Researcher: The target is a polyketide cyclase from Kocuria, possibly one domain of it: MSESTIQDLHAEDGIALRAAIDAPIETVWSFLRDPANHARIDGSQMVRAAVGQEPLEHVGQVFVMEMLWTDGTTQYRTENHVTRYDLEHRLEWLVADEGQEPQGWAWGWILRSTPEDTTEVVNYCDWSRASEQTRQAKGFPVVEKEKIEATLHRLADELS

The starting design is a 63-residue minibinder: MSEEERSNKASILFIALILLRAFGPDEEIARLYNKVKSGDADESDIRIFLELFRQKGLSFDDN

Modelled complex:
Amino acid sequence: MSESTIQDLHAEDGIALRAAIDAPIETVWSFLRDPANHARIDGSQMVRAAVGQEPLEHVGQVFVMEMLWTDGTTQYRTENHVTRYDLEHRLEWLVADEGQEPQGWAWGWILRSTPEDTTEVVNYCDWSRASEQTRQAKGFPVVEKEKIEATLHRLADELS
Amino acid sequence: MSEEERSNKASILFIALILLRAFGPDEEIARLYNKVKSGDADESDIRIFLELFRQKGLSFDDN
Repeated sequence: MSESTIQDLHAEDGIALRAAIDAPIETVWSFLRDPANHARIDGSQMVRAAVGQEPLEHVGQVFVMEMLWTDGTTQYRTENHVTRYDLEHRLEWLVADEGQEPQGWAWGWILRSTPEDTTEVVNYCDWSRASEQTRQAKGFPVVEKEKIEATLHRLADELS
Repeated sequence: MSEEERSNKASILFIALILLRAFGPDEEIARLYNKVKSGDADESDIRIFLELFRQKGLSFDDN
């Protein structure tokens, strides 16, 4: 798959989109595991900057992001708890508002190398673990599918 | 089933669905997915599921 065609996987209790990135898996992984790179691709434009974080290396790390809410004015921070770190295969974190415990929704990436030495990626938001109270309070999806599509397009542009 | 167990099963189902739809058919993952979804899976089924995920480079041991 040599084009930036995005496939909606029609996830339940989440959004998951698949795309092909014309770069080797090592390149895609190195980019994504560094939270400092996320603002450049974030299609929602909610992610503004990482706060003093080095590239991620293992489960249990917490990385802090400067955020702008969907209203375009409310600034806040998230503390993102890495829950899955499978080298070059999967990165996932649970989102917490600053000073709070994670409430059961996650963002993640799954990567697979192709025979052509390109990368298939899935970017997903997963609220399947969120309580009913959390789902009502957040109003999922907070980031609509079209914004995740934009993230994938920006990633492809950044690494092509 | 505890809230942690419910949450873990939900996460497993979410990833299994991604694997089935993104990366080609896998009969064993599909069978186990349906078994977990229907409430018919036991602990040994869950262990097989997690082993299949590990074979694909995806772990579920840490939260």

Where does it sit?

Modeller: Mostly against the target's strands and nearby loops. Every structure and outcome here is computed, not measured. On the binder's first helix, Phe14 lies against target Ala11, Gly14, Tyr124 and Asp126, with binder Ile15, Ile18 and Phe23 extending the packing. Binder Arg21 hydrogen-bonds to the target's backbone, and binder Lys37 pairs with target Glu12. The binder's tail runs past target Arg84, Asp86 and Arg90.

Researcher: With that design as the reference, is R21H/G57H a favourable first step?

Modeller: No, it is predicted to be unfavourable. Binder Arg21 bonds to the backbone of target Leu9 and His10, while binder Gly57 only grazes the target. Histidine may lack arginine's reach, but the variant cannot be placed reliably.

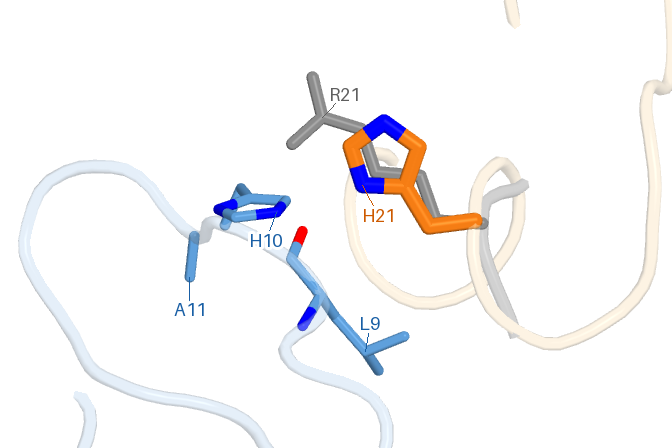
R21H near target Leu9, His10 and Ala11, with the old side chain gray, the new one orange and target residues blue. These views use one predicted model apiece and draw its polar contacts as dashes; a bond that most other predictions lack is treated as absent in the text.

Researcher: Does R21I/N63W weaken or strengthen the grip?

Modeller: It weakens the predicted grip. Binder Ile21 still touches target Leu9, but its side chain cannot make hydrogen bonds, a plausible cost. Trp63, at the binder's tip, finds no lasting partner.

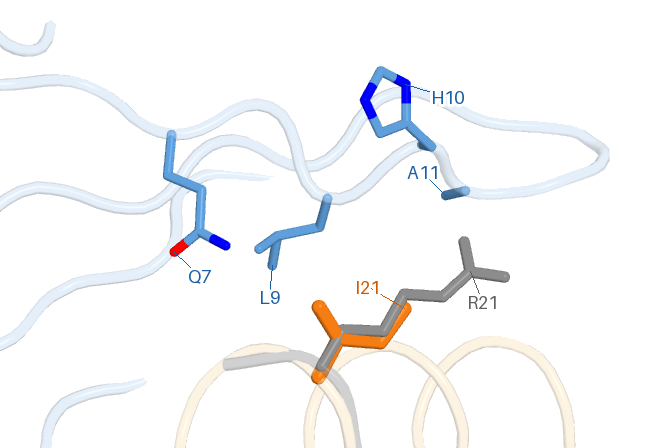
R21I beside target Gln7, Leu9 and His10.

Researcher: Is A10Y/S59Y likely to strengthen binding?

Modeller: No, it is expected to weaken it. Binder Tyr10, on the first helix, still meets target Ser128 but loses alanine's backbone hydrogen bond. In the tail, Tyr59 gives up serine's bonds to target Asp86 and Arg90. Either loss could matter.

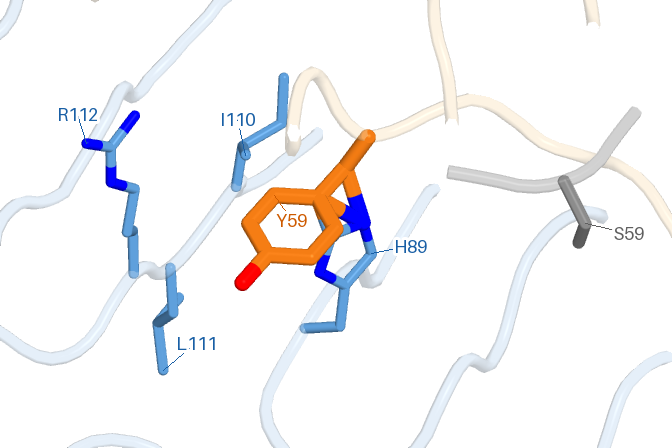
S59Y near target His89, Ile110 and Arg112, with the old binder laid onto the new pose.

Researcher: Does F14R/K37L make the binder less effective?

Modeller: Yes, far less in the prediction, which yields no dependable arrangement. A charge replaces the well-packed ring of binder Phe14, and leucine cannot keep the second helix's salt bridge to target Glu12. Both may contribute.

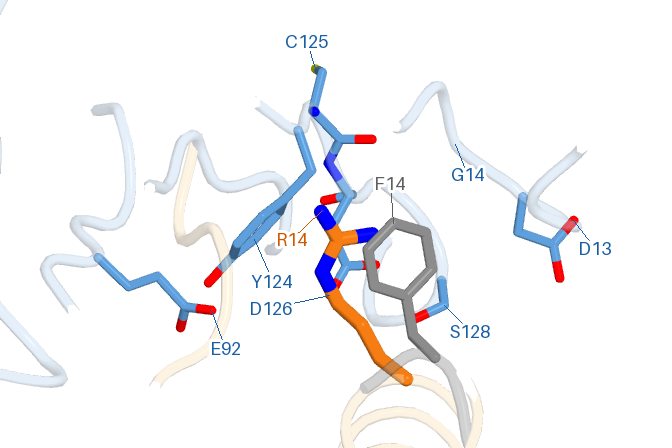
F14R laid onto the earlier pose, near target Gly14, Tyr124 and Asp126.

Researcher: Does G57L/N63Y make a better binder?

Modeller: No, predicted binding is about the same, so the reference stays. The binder shifts, its Leu57 meeting target Ile110 and its Tyr63 meeting target Pro115. Lost tail contacts with target Asp86 and Arg90 may offset those gains.

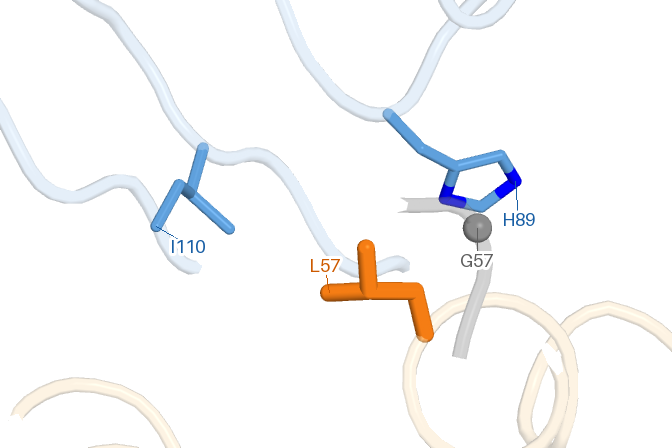
G57L near target His89 and Ile110, with the old binder laid onto the new pose.

Researcher: Is R21L/N63D a favourable change?

Modeller: No, it is computed to be strongly unfavourable, with no trustworthy placement. Leucine cannot supply the hydrogen bonds of binder Arg21, though that doesn't explain why this step fares worse than the isoleucine one.

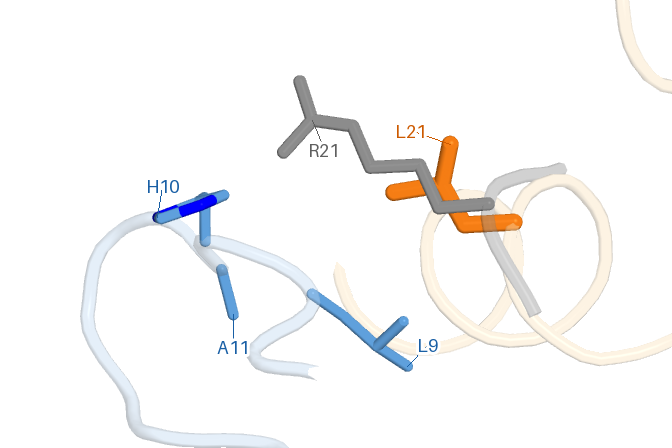
R21L beside target Leu9, His10 and Ala11.

Researcher: Does A10Q/F60L loosen or tighten the grip?

Modeller: Neither, the modelled grip is essentially unchanged, and the mutations are not kept. Binder Gln10 touches target Ser128 without the backbone bond. Binder Leu60 trades phenylalanine's packing against target Arg84 and Arg90 for a backbone bond to that same Arg84.

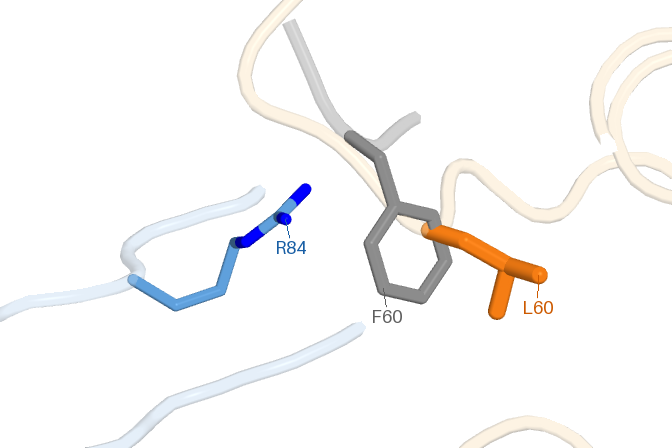
F60L near target Arg84, with the old binder laid onto the new pose.

Researcher: Is F14N/S59D likely to strengthen binding?

Modeller: No, it is predicted to weaken it greatly, and the binder's position becomes uncertain. Small, polar asparagine probably cannot cover the surface under binder Phe14, while binder Asp59 would bring a negative charge beside target Asp86.

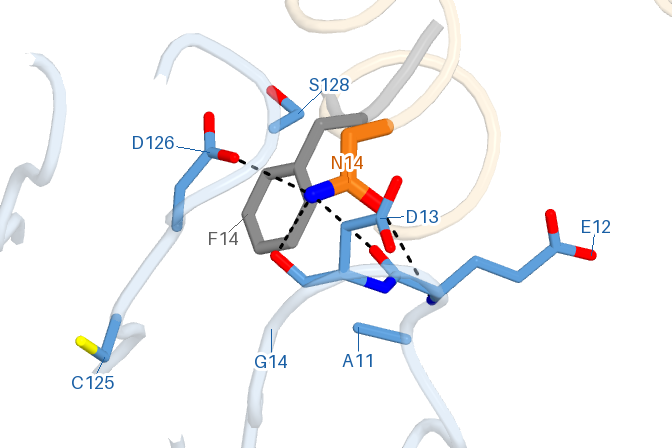
F14N near target Ala11, Gly14 and Asp126.

Researcher: Does S11E/I18V make the binder less effective?

Modeller: No, it is predicted to be far more effective, and this becomes the reference. On the first helix, binder Ser11 merely rests against target Arg129, whereas Glu11 forms salt bridges with target Arg84, Arg90 and Arg129, despite target Glu92 nearby. Binder Val18 still touches target Val122 but sheds isoleucine's other packing. Charge pairing is the likelier cause, though the mutations come together.

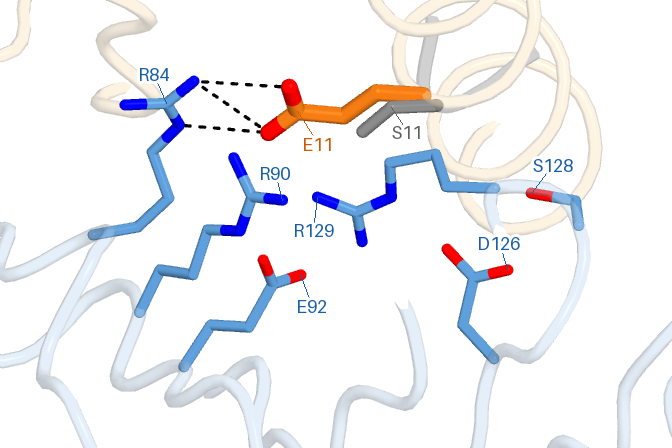
S11E among target Arg84, Arg90, Glu92 and Arg129.

Researcher: Does F14Y/S59W make a better binder?

Modeller: No, a far worse one in the prediction. Binder Tyr14 keeps the ring's packing and adds hydrogen bonds to the backbone of target Ile15 and Cys125. Binder Trp59 leans on target Arg84 but loses serine's bonds to target Asp86. That loss, or the cost of burying a hydroxyl, may be responsible, but the contacts don't account for so large a drop.

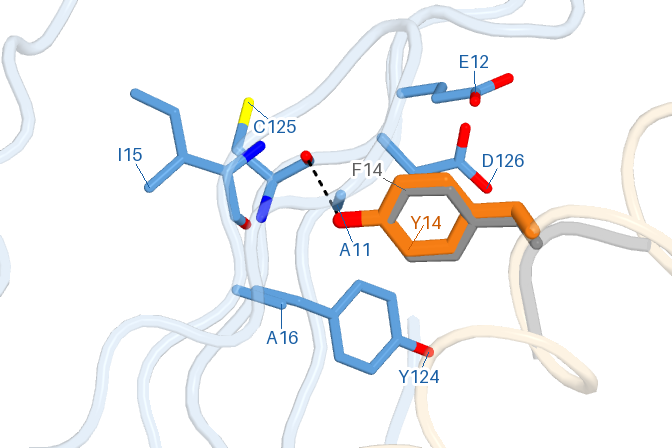
F14Y near target Ala11, Ile15, Tyr124 and Cys125.

Researcher: Is S59K/F60Y favourable for binding?

Modeller: No, it is computed to be unfavourable. Neither new tail residue holds on to the target. Binder Phe60 only brushes it in the reference, so losing the bonds between binder Ser59 and target Asp86 seems the greater cost. The salt bridge from binder Lys37 also disappears.

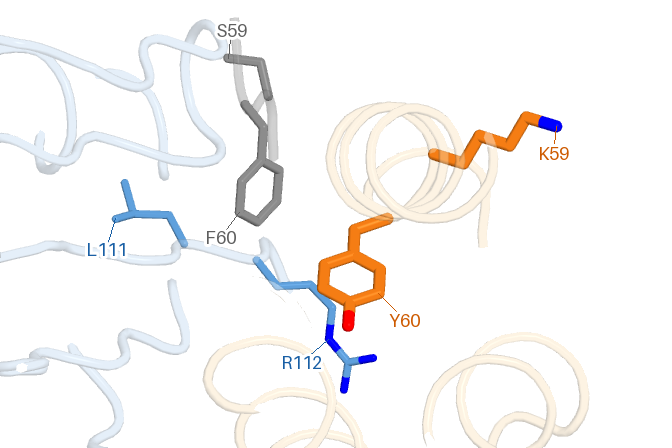
S59K and F60Y near target Leu111 and Arg112, with the old binder laid onto the new pose.

Researcher: Does F14M/V18K weaken or strengthen the grip?

Modeller: It sharply weakens the modelled grip, leaving no convincing fit. Flexible methionine replaces the flat ring of binder Phe14, and lysine puts a charge where binder Val18 meets the nonpolar target Val122. Either could unseat the first helix.

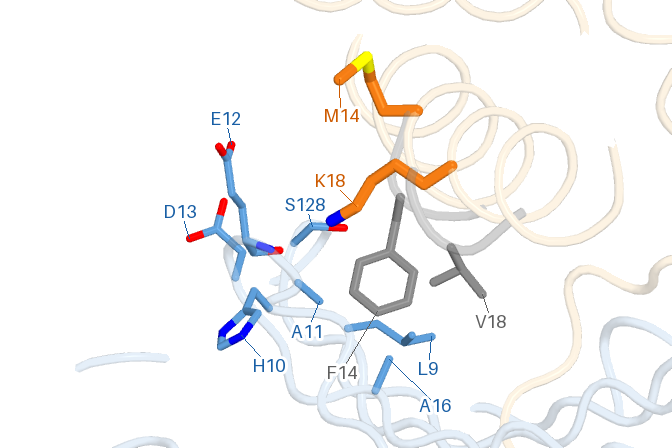
F14M and V18K laid onto the earlier pose, near target Leu9, Ala11 and Ala16.

Researcher: Is L17K/D62G likely to strengthen binding?

Modeller: No, weaker binding is expected. Binder Leu17 only skims the target, and Lys17 gains a salt bridge with target Glu12, but binder Lys37 loses its own bridge to that residue. In the tail, Gly62 gives up aspartate's pairing with target Arg84, and the binder shifts. The new charge pair apparently fails to repay these losses.

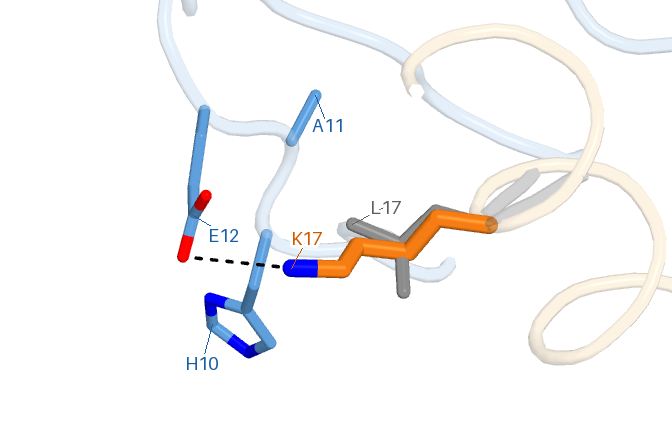
L17K beside target His10, Ala11 and Glu12.

Researcher: Does R6E/E11Q render the binder less effective?

Modeller: Yes, far less, according to the prediction. Binder Gln11 hydrogen-bonds to target Arg84 but, being neutral, forms none of glutamate's salt bridges. Binder Glu6 loses arginine's bond to the backbone of target Arg129. This fits a need for negative charge at position 11, without isolating it.

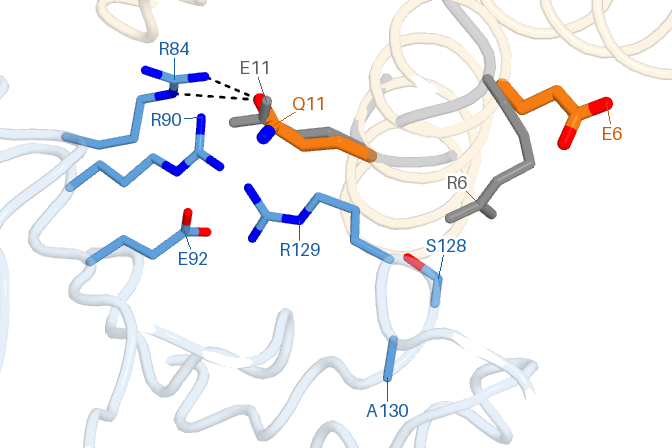
R6E and E11Q near target Arg84, Arg90 and Arg129.

Researcher: Does R21A/S59T make this a better binder?

Modeller: No, it is modelled as a much worse one, with no reliable placement. Alanine cannot replace the bonds from binder Arg21 to the backbone of target Leu9 and His10. Threonine preserves the hydroxyl of binder Ser59, so position 21 is the likelier cause.

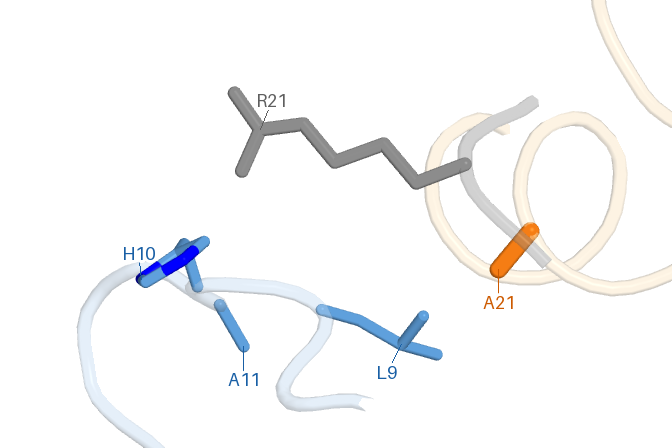
R21A laid onto the earlier pose, near target Leu9, His10 and Ala11.

Researcher: Is K56Y/S59T a favourable change?

Modeller: Yes, it is predicted to be favourable, and both mutations join the reference. Binder Thr59 keeps serine's hydrogen bonds to target Asp86 and adds packing against it. On the binder's third helix, Lys56 sits near the like charge of target Arg112, and neutral Tyr56 makes only light contact there. Snugger packing and relief of repulsion may both help. The result also points to R21A as the trouble in the previous step.

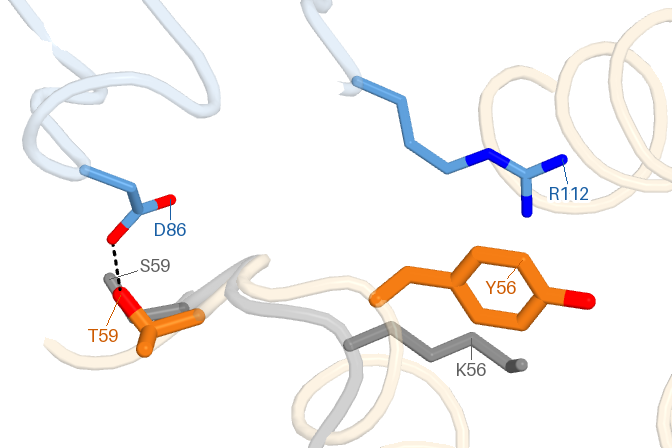
K56Y and S59T near target Asp86 and Arg112.

Researcher: Does I48R/D61P weaken or strengthen the grip?

Modeller: Neither, the computed grip is about the same, so the reference stays. Binder position 48, on the third helix, has no lasting contact with either side chain. In the tail, Pro61 rests against target Arg84, which aspartate only grazes, with no evident net benefit.

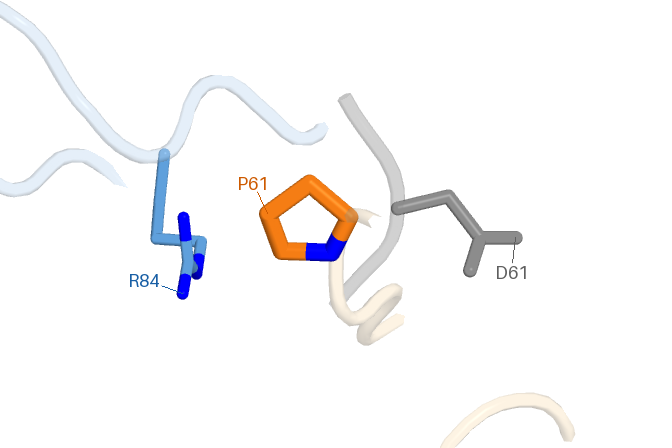
D61P beside target Arg84.

Researcher: Is S7P/L17F likely to strengthen binding?

Modeller: No, it is expected to weaken it severely, and no dependable complex emerges. Binder Ser7 and Leu17 hardly touch the target in the reference, so their contacts explain little. Proline may disturb the first helix, or phenylalanine may crowd the target loop around Ala11.

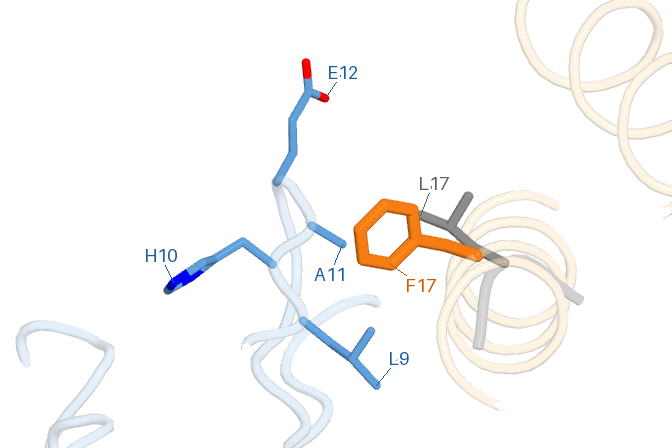
L17F near target Leu9, His10, Ala11 and Glu12.

Researcher: Which design is best overall?

Modeller: The one carrying S11E/I18V/K56Y/S59T. It is predicted to bind far better than the start, with a confidently modelled interface. Its sequence is: MSEEERSNKAEILFIALVLLRAFGPDEEIARLYNKVKSGDADESDIRIFLELFRQYGLTFDDN

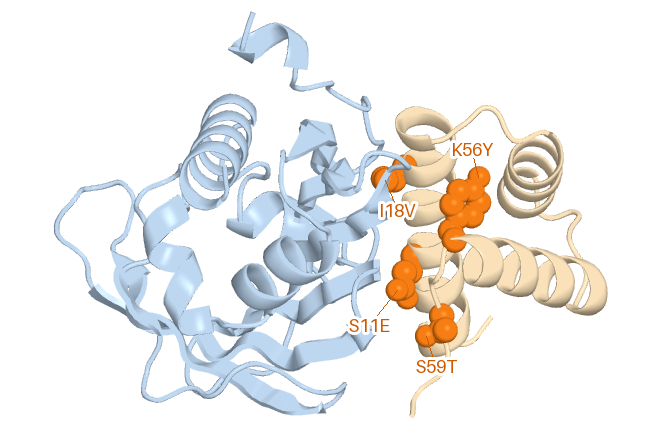
The whole final complex, with the target pale blue, the binder pale orange and the side chains that differ from the start as orange spheres.

Researcher: What does this target want from a binder?

Modeller: The predictions favour a first helix that combines charge pairing with nonpolar packing. Glutamate at binder position 11 faces target Arg84, Arg90 and Arg129. Phenylalanine at 14 and nonpolar side chains at 15, 18 and 23 cover the strands around target Ile110, Val122 and Tyr124. Arginine at 21 reaches the backbone of target Leu9 and His10.

Beyond that helix, they favour a small hydroxyl side chain, threonine or serine, at binder position 59 against target Asp86. The best design also keeps lysine at 37 for target Glu12 and has a neutral residue at 56, near target Arg112.

They argue against replacing binder Phe14 or Arg21, neutralising position 11, charging position 18, putting a bulky or charged residue at 59, or placing proline in the first helix. Every step pairs two mutations, so each of these preferences is an inference.